The target is a bacterial iron-sulfur cluster assembly accessory protein.

Target sequence: MTTDSNVPAPDAGAGTPLPIDLTPAAARAILKRAETDGKPGLPLRVRIQGGGCSGVTYKMDWDEAGPTEKDFVIERDGATVLVDPRSAVFLKGSTLDYKADLMQQRFIWNNPNAKSSCGCGESFSV

Starting nanobody, numbered sequentially along the chain: QVQLQESGGGLVQAGGSLRLSCAASGSNIEDHKNGWYRQAPGKQREFVAISEEGWIMRAGSVKGRFTISRDNAKNTVYLQMNSLEPEDTAVYYCNVEEQDANYWGQGTQVTVSA

Folding the sequences together gives this model.
């Protein structure tokens, strides 16, 4: 039993860190896609939409307005991802990755808290 | 066993700057997520910034004003706070996430006067 003076604060459950990670592959893909789409330097905004029996849909768009004070801002290698607070509740602990092989090239959300069996795709609509 | 010690808090006028430090022992911060949270009186603890190897996540309210950094040789995490506003007044807590466990410091008070 470890009982020390560095015991987590009584409010630890409410304040637990809930990062949203971005892999190097996803960062490179964001930057490359922004160039291809004529939107260099714009952040990628991610929203959670949907519900029902199959879970949620990830919607990703280029953001022209910039982050609000309530957004979360994730950065890696010059790529920027924005997540609104409602979506962040759902995405906490997730990693945005990118898979590129001969069969497909797509963004993938790895959410350890997701229990969905639905094949809902991670679509990139721009 | 991970122990965290924050320092650098204090009283500062609006528009001013402070740098918070969090010295860690019992774990190598280079290998883990480390970050900062804050709690104002009567409010829930809120996220400020977290980083790990090559990436950073910040609250939008501090984007452009606060910068998280670290010195692996000193096993220390920093929060550089610029353009401080009265709304930044809070106790600031350092955090290290090691596998499934979260470790917290005791907190350091930052007070920003108008």
């Amino acid at each position: 039993m470890t009982t020390d003076s560095n015991v987590p604060a009584p409010d630890a459950g409410a304040g637990t860190p809930l990062p949203i990670d971005l892999t190097p592959a996803a960062a490179r893909a964001i930057l490359k896609r922004a160039e291809t789409d004529g939107k260099p330097g714009l952040p990628l905004r991610v929203r959670i939409q949907g519900g029902g029996c199959s879970g949620v849909t990830y919607k990703m768009d280029w953001d022209e307005a910039g982050p609000t004070e309530k957004d979360f801002v994730i950065e890696r290698d010059g790529a920027t991802v924005l997540v609104d607070p409602r979506s962040a509740v759902f995405l906490k602990g997730s990693t945005l990755d990118y898979k590129a092989d001969l069969m497909q090239q797509r963004f993938i959300w790895n959410n350890p808290n997701a229990k969905s069996s639905c094949g809902c795709g991670e679509s990139f609509s721009v | 066993q991970v122990q965290l010690q924050e320092s650098g808090g204090g009283l500062v006028q609006a528009g001013g700057s402070l740098r918070l430090s969090c010295a860690a022992s019992g774990s190598n911060i280079e290998d883990h997520k480390n970050g900062w949270y804050r709690q104002a009186p009567g409010k829930q603890r809120e996220f400020v910034a977290i980083s790990e190897e090559g990436w950073i996540m910040r609250a939008g309210s501090v984007k452009g004003r606060f910068t998280i950094s670290r010195d692996n040789a000193k096993n220390t995490v920093y929060l550089q706070m610029n353009s401080l506003e009265p709304e930044d007044t809070a106790v600031y807590y350092c955090n290290v996430e090691e596998q499934d466990a979260n470790y917290w410091g005791q907190g350091t008070q930052v007070t920003v006067s108008a």

Every structure and outcome here reflects how a prediction model sees the interface, and none was measured in a lab.

## Mutant 1: G54L

G54, in the binder's CDR2, only grazes the target's E75, R76 and D77. With leucine there, the design is predicted to bind far more weakly than the start, which remains the running best. The mutant has no reliable pose. The position may lack room for a side chain, or need a backbone shape that glycine adopts most easily.

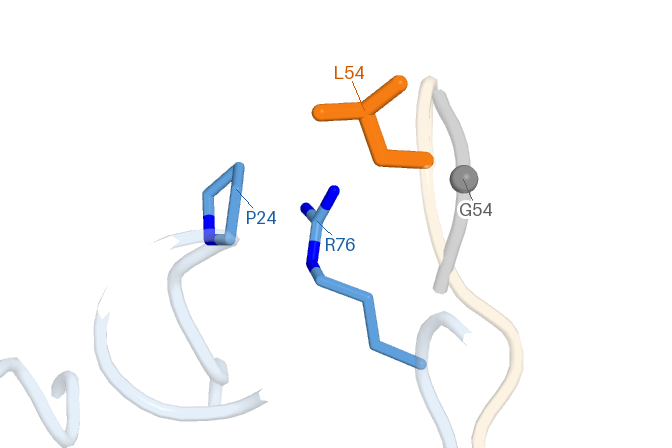
G54L laid onto the earlier pose, with the old residue in gray, the new side chain in orange and target residues P24 and R76 in blue. Only one of the repeated predictions is pictured each time, with dashes for its possible hydrogen bonds; the text follows the consensus of the predictions, so the two can differ.

## Mutant 2: I50P+G54R

The binder's I50, also in CDR2, rests against target P19, while G54 sits at the rim of the contact. The pair scores far below the running best. The model cannot place this mutant with confidence. Proline could disturb the backbone and arginine could crowd position 54, but their effects cannot be separated.

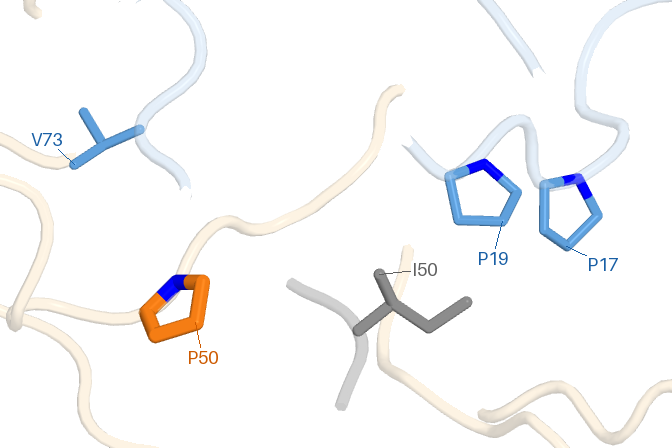
I50P laid onto the earlier pose, with target P17, P19 and V73.

## Mutant 3: I56L+R58Y

In CDR2, I56 and R58 make backbone-to-backbone hydrogen bonds with E75 and V73, respectively, on a target strand. R58 also forms a salt bridge with E75. This mutant is expected to be a much weaker binder than the running best. No dependable pose emerges. Tyrosine cannot replace arginine's positive charge, which makes the lost salt bridge a plausible cause.

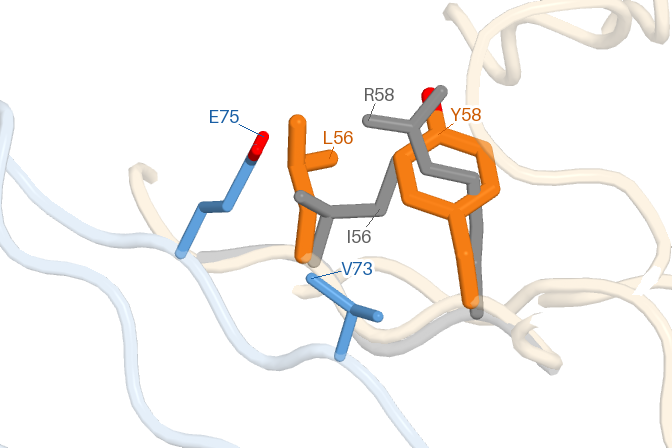
I56L+R58Y beside target V73 and E75.

## Mutant 4: K33E

K33, in the binder's CDR1, lies against target P19. Reversing its charge gives a design that scores far below the running best. The glutamate hardly reaches P19. Besides giving up that packing, it brings a negative charge near target D21, which probably repels it.

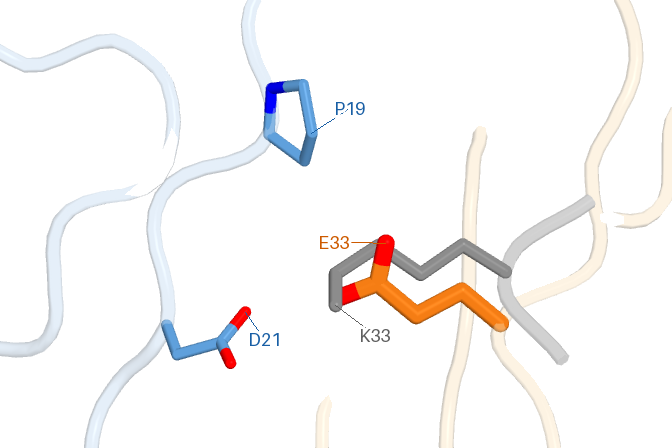
K33E with target P19 and D21.

## Mutant 5: G54W+I56N

The binder's G54 skims target E75, R76 and D77, and I56 pairs with the backbone of E75. Predicted binding is far weaker than for the running best. The mutant's placement is too uncertain to read contacts from. Tryptophan may pose the same problem as leucine at 54, although asparagine at 56 could contribute.

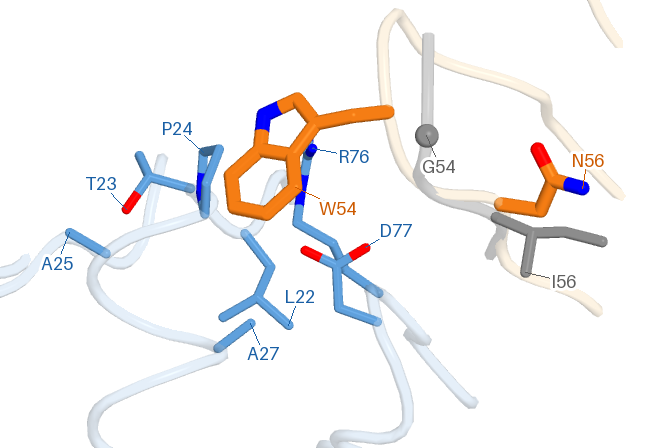
G54W+I56N laid onto the earlier pose, with target residues including L22, P24, R76 and D77.

## Mutant 6: I56F

The binder's I56, bonded through its backbone to target E75, now changes alone. The mutant is predicted to bind more weakly than the running best. F56 keeps the hydrogen bond and adds packing against E75, so the contacts do not explain the drop. An extra contact is not necessarily a favorable one.

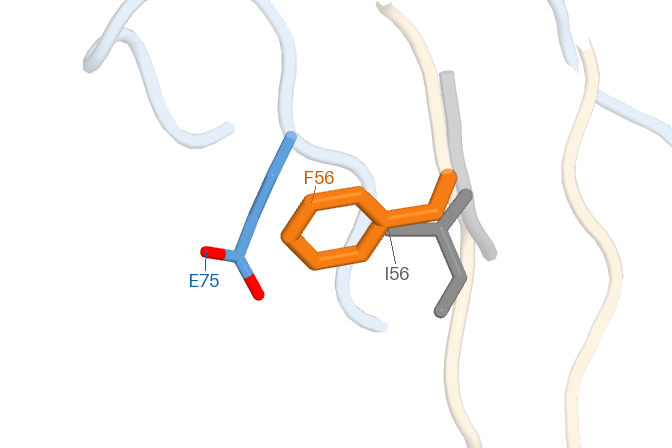
I56F beside target E75.

## Mutant 7: E52K+E97N

E52, in CDR2, holds a negative charge close to the target's similarly charged D21, and E97, in CDR3, brushes target P19. The mutant is predicted to bind more tightly and becomes the running best, so both mutations carry forward.

Neither new residue keeps a steady contact with the target, but the binder's W55 gains packing against target I20. The likely benefit is relief of repulsion, since two carboxylates are removed near an acidic surface. Neither mutation is tested alone, so the credit belongs to the pair.

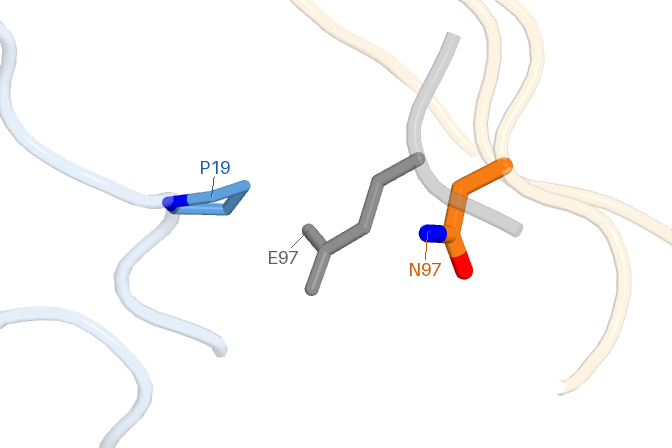
E97N with target P19.

## Mutant 8: R58Y

The binder's R58 links to the backbone of target V73 and to the charge of E75. Tyrosine alone puts the design far below the running best, and leaves it without a convincing pose. This isolates R58Y as sufficient for a large loss. Tyrosine could in principle make the same backbone bond, so arginine's side chain is probably what matters.

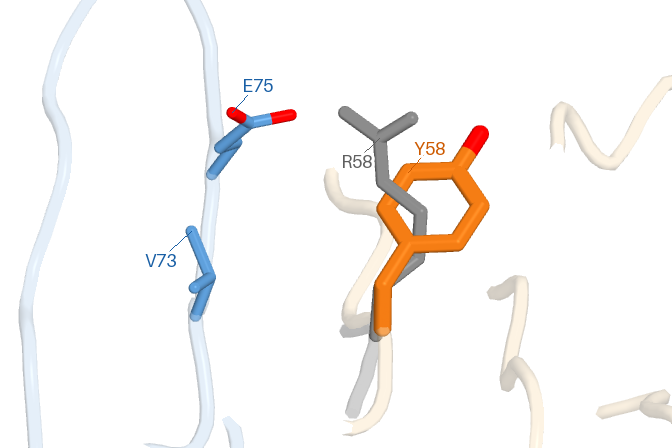
R58Y laid onto the earlier pose, with target V73 and E75.

## Mutant 9: N28V

N28, in CDR1, has no lasting contact with the target. The mutant scores about level with the running best, and the mutation is not kept. The pose shifts, but valine finds no stable partner either, suggesting that this position contributes little to the interface.

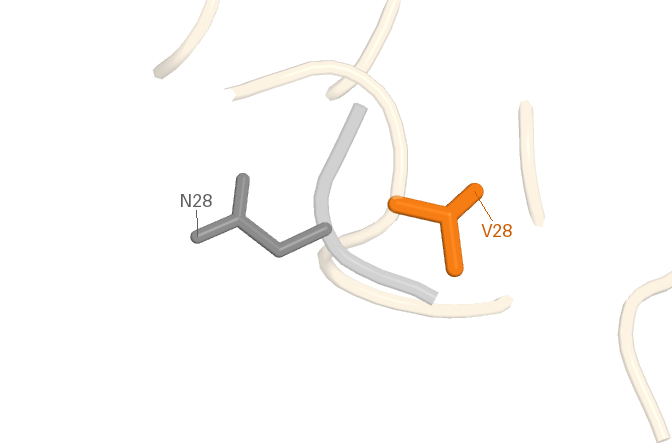
N28V with the old binder laid onto the new pose and no target residue close enough to draw.

## Mutant 10: R58Y+N102D

R58 is the binder's salt-bridge partner for target E75, whereas N102, in CDR3, makes no consistent contact. Together, the mutations are expected to give a far weaker binder than the running best. The model finds no trustworthy arrangement. R58Y could account for this by itself, and aspartate at 102 does not rescue it.

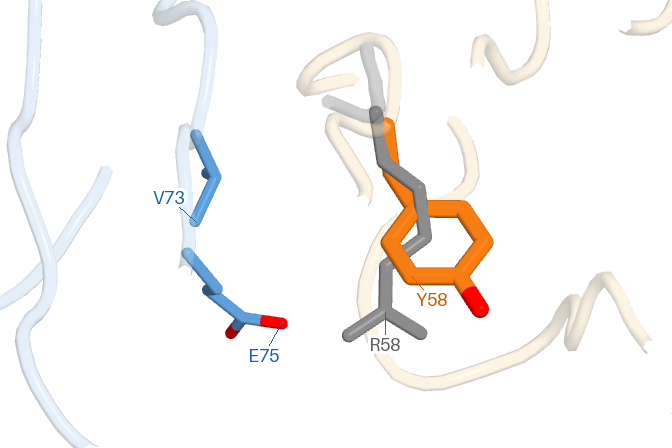
R58Y overlaid on the earlier pose, near target V73 and E75.

## Mutant 11: I56G+N102M

The binder's I56 pairs with the target strand at E75, while N102 has no regular partner. This combination scores far below the running best. Its pose is unresolved. Glycine may make the pairing segment too flexible, though a contribution from methionine cannot be excluded.

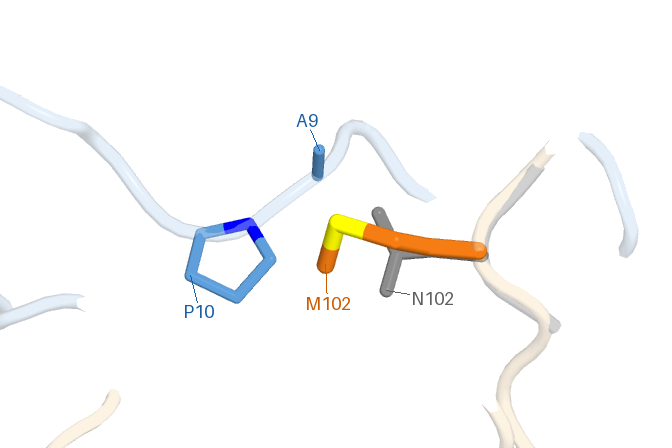
N102M laid onto the earlier pose, with target A9 and P10.

## Mutant 12: I50M

I50, in CDR2, contacts the ring of target P19. With methionine in its place, the design is expected to be a stronger binder. It becomes the running best, carrying I50M+E52K+E97N forward.

M50 still lies against P19, and the binder's K33 now also packs against target D21. Methionine is hydrophobic like isoleucine but unbranched and more flexible, so it may fit around the proline in a way that lets neighboring residues settle closer.

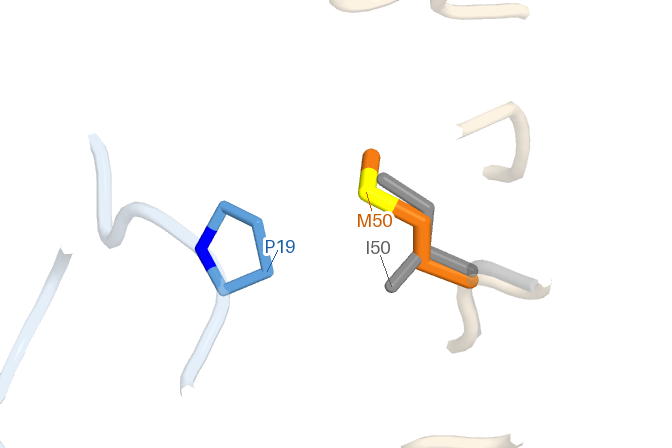
I50M beside target P19.

## Mutant 13: R58Y+N102D

In the new running best, R58 still engages target V73 and E75, and N102 lightly touches target L18. The mutant is predicted to bind far more weakly. It again lacks a reliable pose, which suggests that the gain from M50 cannot make up for losing the arginine.

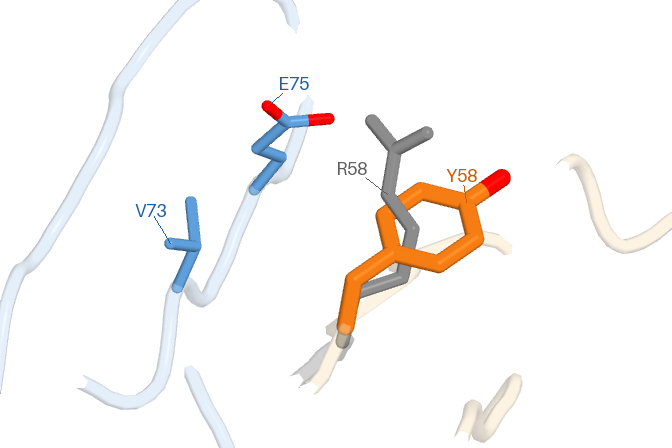
R58Y superimposed on the earlier pose, with target V73 and E75.

## Mutant 14: W55T+I56L

W55, in CDR2, spreads across target P19, I20, D21, L22 and I74 and hydrogen bonds to the backbone of I20. Its neighbor I56 pairs with target E75. The mutant scores below the running best.

T55 packs against target D21 and hydrogen bonds to D21, R76 and the backbone of L22, while L56 keeps the bond to E75. Elsewhere, the binder's K33 loses its packing and salt bridge with D21, and its Y37 loses a hydrogen bond to the backbone of target P17. The new polar contacts probably do not repay the loss of tryptophan's broad surface and these other interactions.

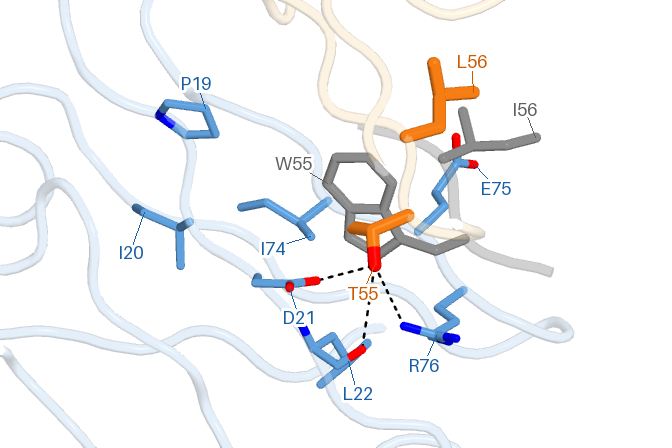
W55T+I56L with target P19, I20, D21, L22, I74, E75 and R76.

## Mutant 15: G54S+N102R

Both binder residues make only glancing contacts, G54 with target E75, R76 and D77, and N102 with L18. The result is expected to be a much weaker binder than the running best. No clear pose is found. Even a small side chain may be unwelcome at 54, but the arginine at 102 could also be responsible.

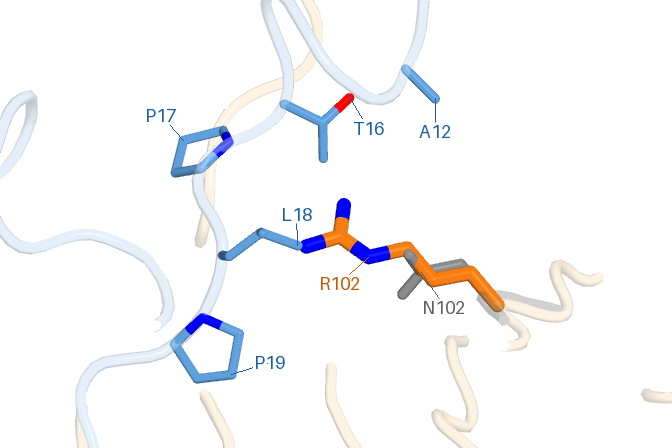
N102R laid onto the earlier pose, with target A12, T16, P17, L18 and P19.

## Mutant 16: R58Y

The binder's R58, bonded to target V73 and E75, is replaced alone in the design containing M50. The mutant scores far below the running best. As before, it cannot be placed confidently, which supports the inference that the interface depends on this salt bridge.

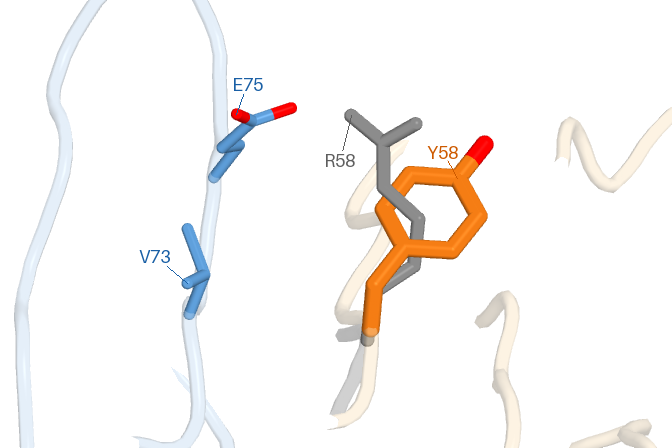
R58Y laid onto the earlier pose, next to target V73 and E75.

## Mutant 17: I56L+R58H

The binder's I56 and R58 run alongside the target strand at E75 and V73. With leucine and histidine there, predicted binding is far weaker than for the running best. The pose is uncertain. Histidine is shorter than arginine and mostly uncharged at neutral pH, so, like tyrosine, it is probably a poor partner for E75.

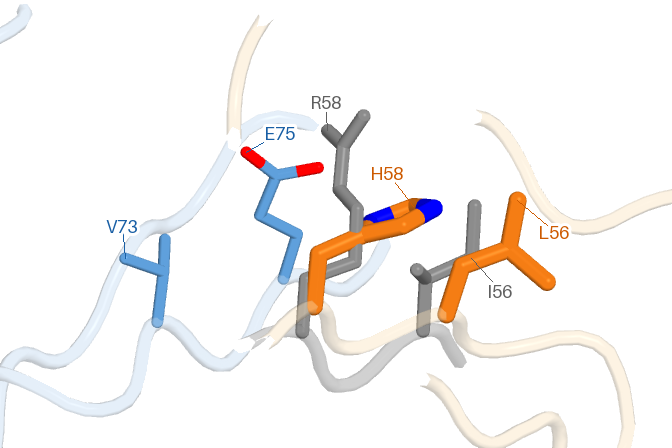
I56L+R58H laid onto the earlier pose, with target V73 and E75.

## Mutant 18: I56L

Here the only change is to the binder's I56, the backbone partner of target E75. The mutant is predicted to bind about as tightly as the running best, which stays in place.

L56 retains the hydrogen bond and packs against E75, and the binder's W104 gains contact with target G13, with no evident benefit. Since leucine is tolerated alone, the losses in mutants 3, 14 and 17 more likely come from the accompanying mutations at 58 or 55.

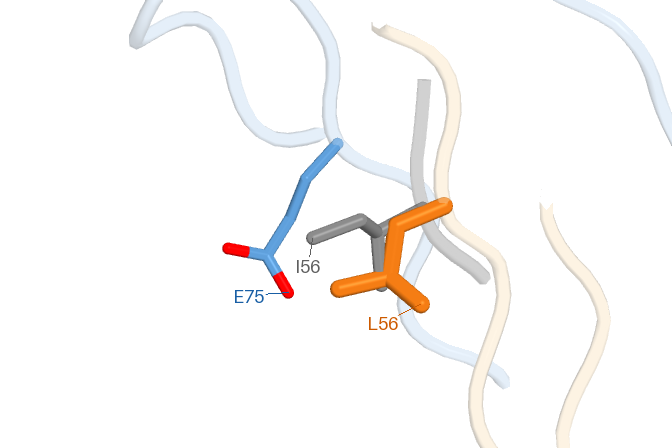
I56L beside target E75.

## The final design and what the target favors

The best design overall is I50M+E52K+E97N. It is predicted to bind far more tightly than the start, and its interface is modelled with confidence.

Final sequence: QVQLQESGGGLVQAGGSLRLSCAASGSNIEDHKNGWYRQAPGKQREFVAMSKEGWIMRAGSVKGRFTISRDNAKNTVYLQMNSLEPEDTAVYYCNVNEQDANYWGQGTQVTVSA

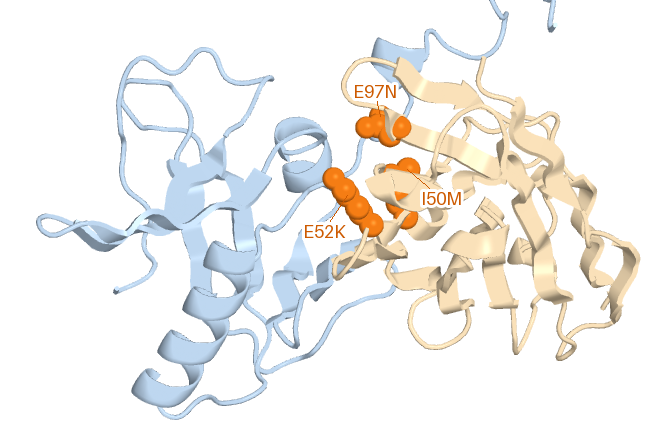
The whole final complex, with the target in pale blue, the binder in pale orange and the side chains of I50M+E52K+E97N as orange spheres.

The predictions favor a binder that lays CDR2 and the following framework along the target's strand and adjoining loop. Binder residues I56, R58, G60 and S61 make backbone hydrogen bonds to target E75, V73, D71 and E69, respectively, and the binder's R58 and K63 form salt bridges with E75. Arginine is strongly favored at 58. At 56, isoleucine and leucine fare alike, while phenylalanine does worse.

Beside this pairing, the modelled interface rests on hydrophobic packing. The binder's M50, W55 and M57 gather around target P19, with W55 and M57 also reaching I20 and I74. Its framework residues Y37, F47 and W104 between them cover target T16, P17 and F72. Methionine is preferred to isoleucine at 50, and the large aromatic ring at 55 appears worth keeping.

Near target D21, the predictions favor lysine at binder position 33 and the joint replacement of the glutamates at 52 and 97. They argue against placing negative charge near that aspartate, giving up the arginine at 58, or replacing the glycine at 54. Proline at 50 and glycine or asparagine at 56 also look risky, although each appears only in combination with another mutation.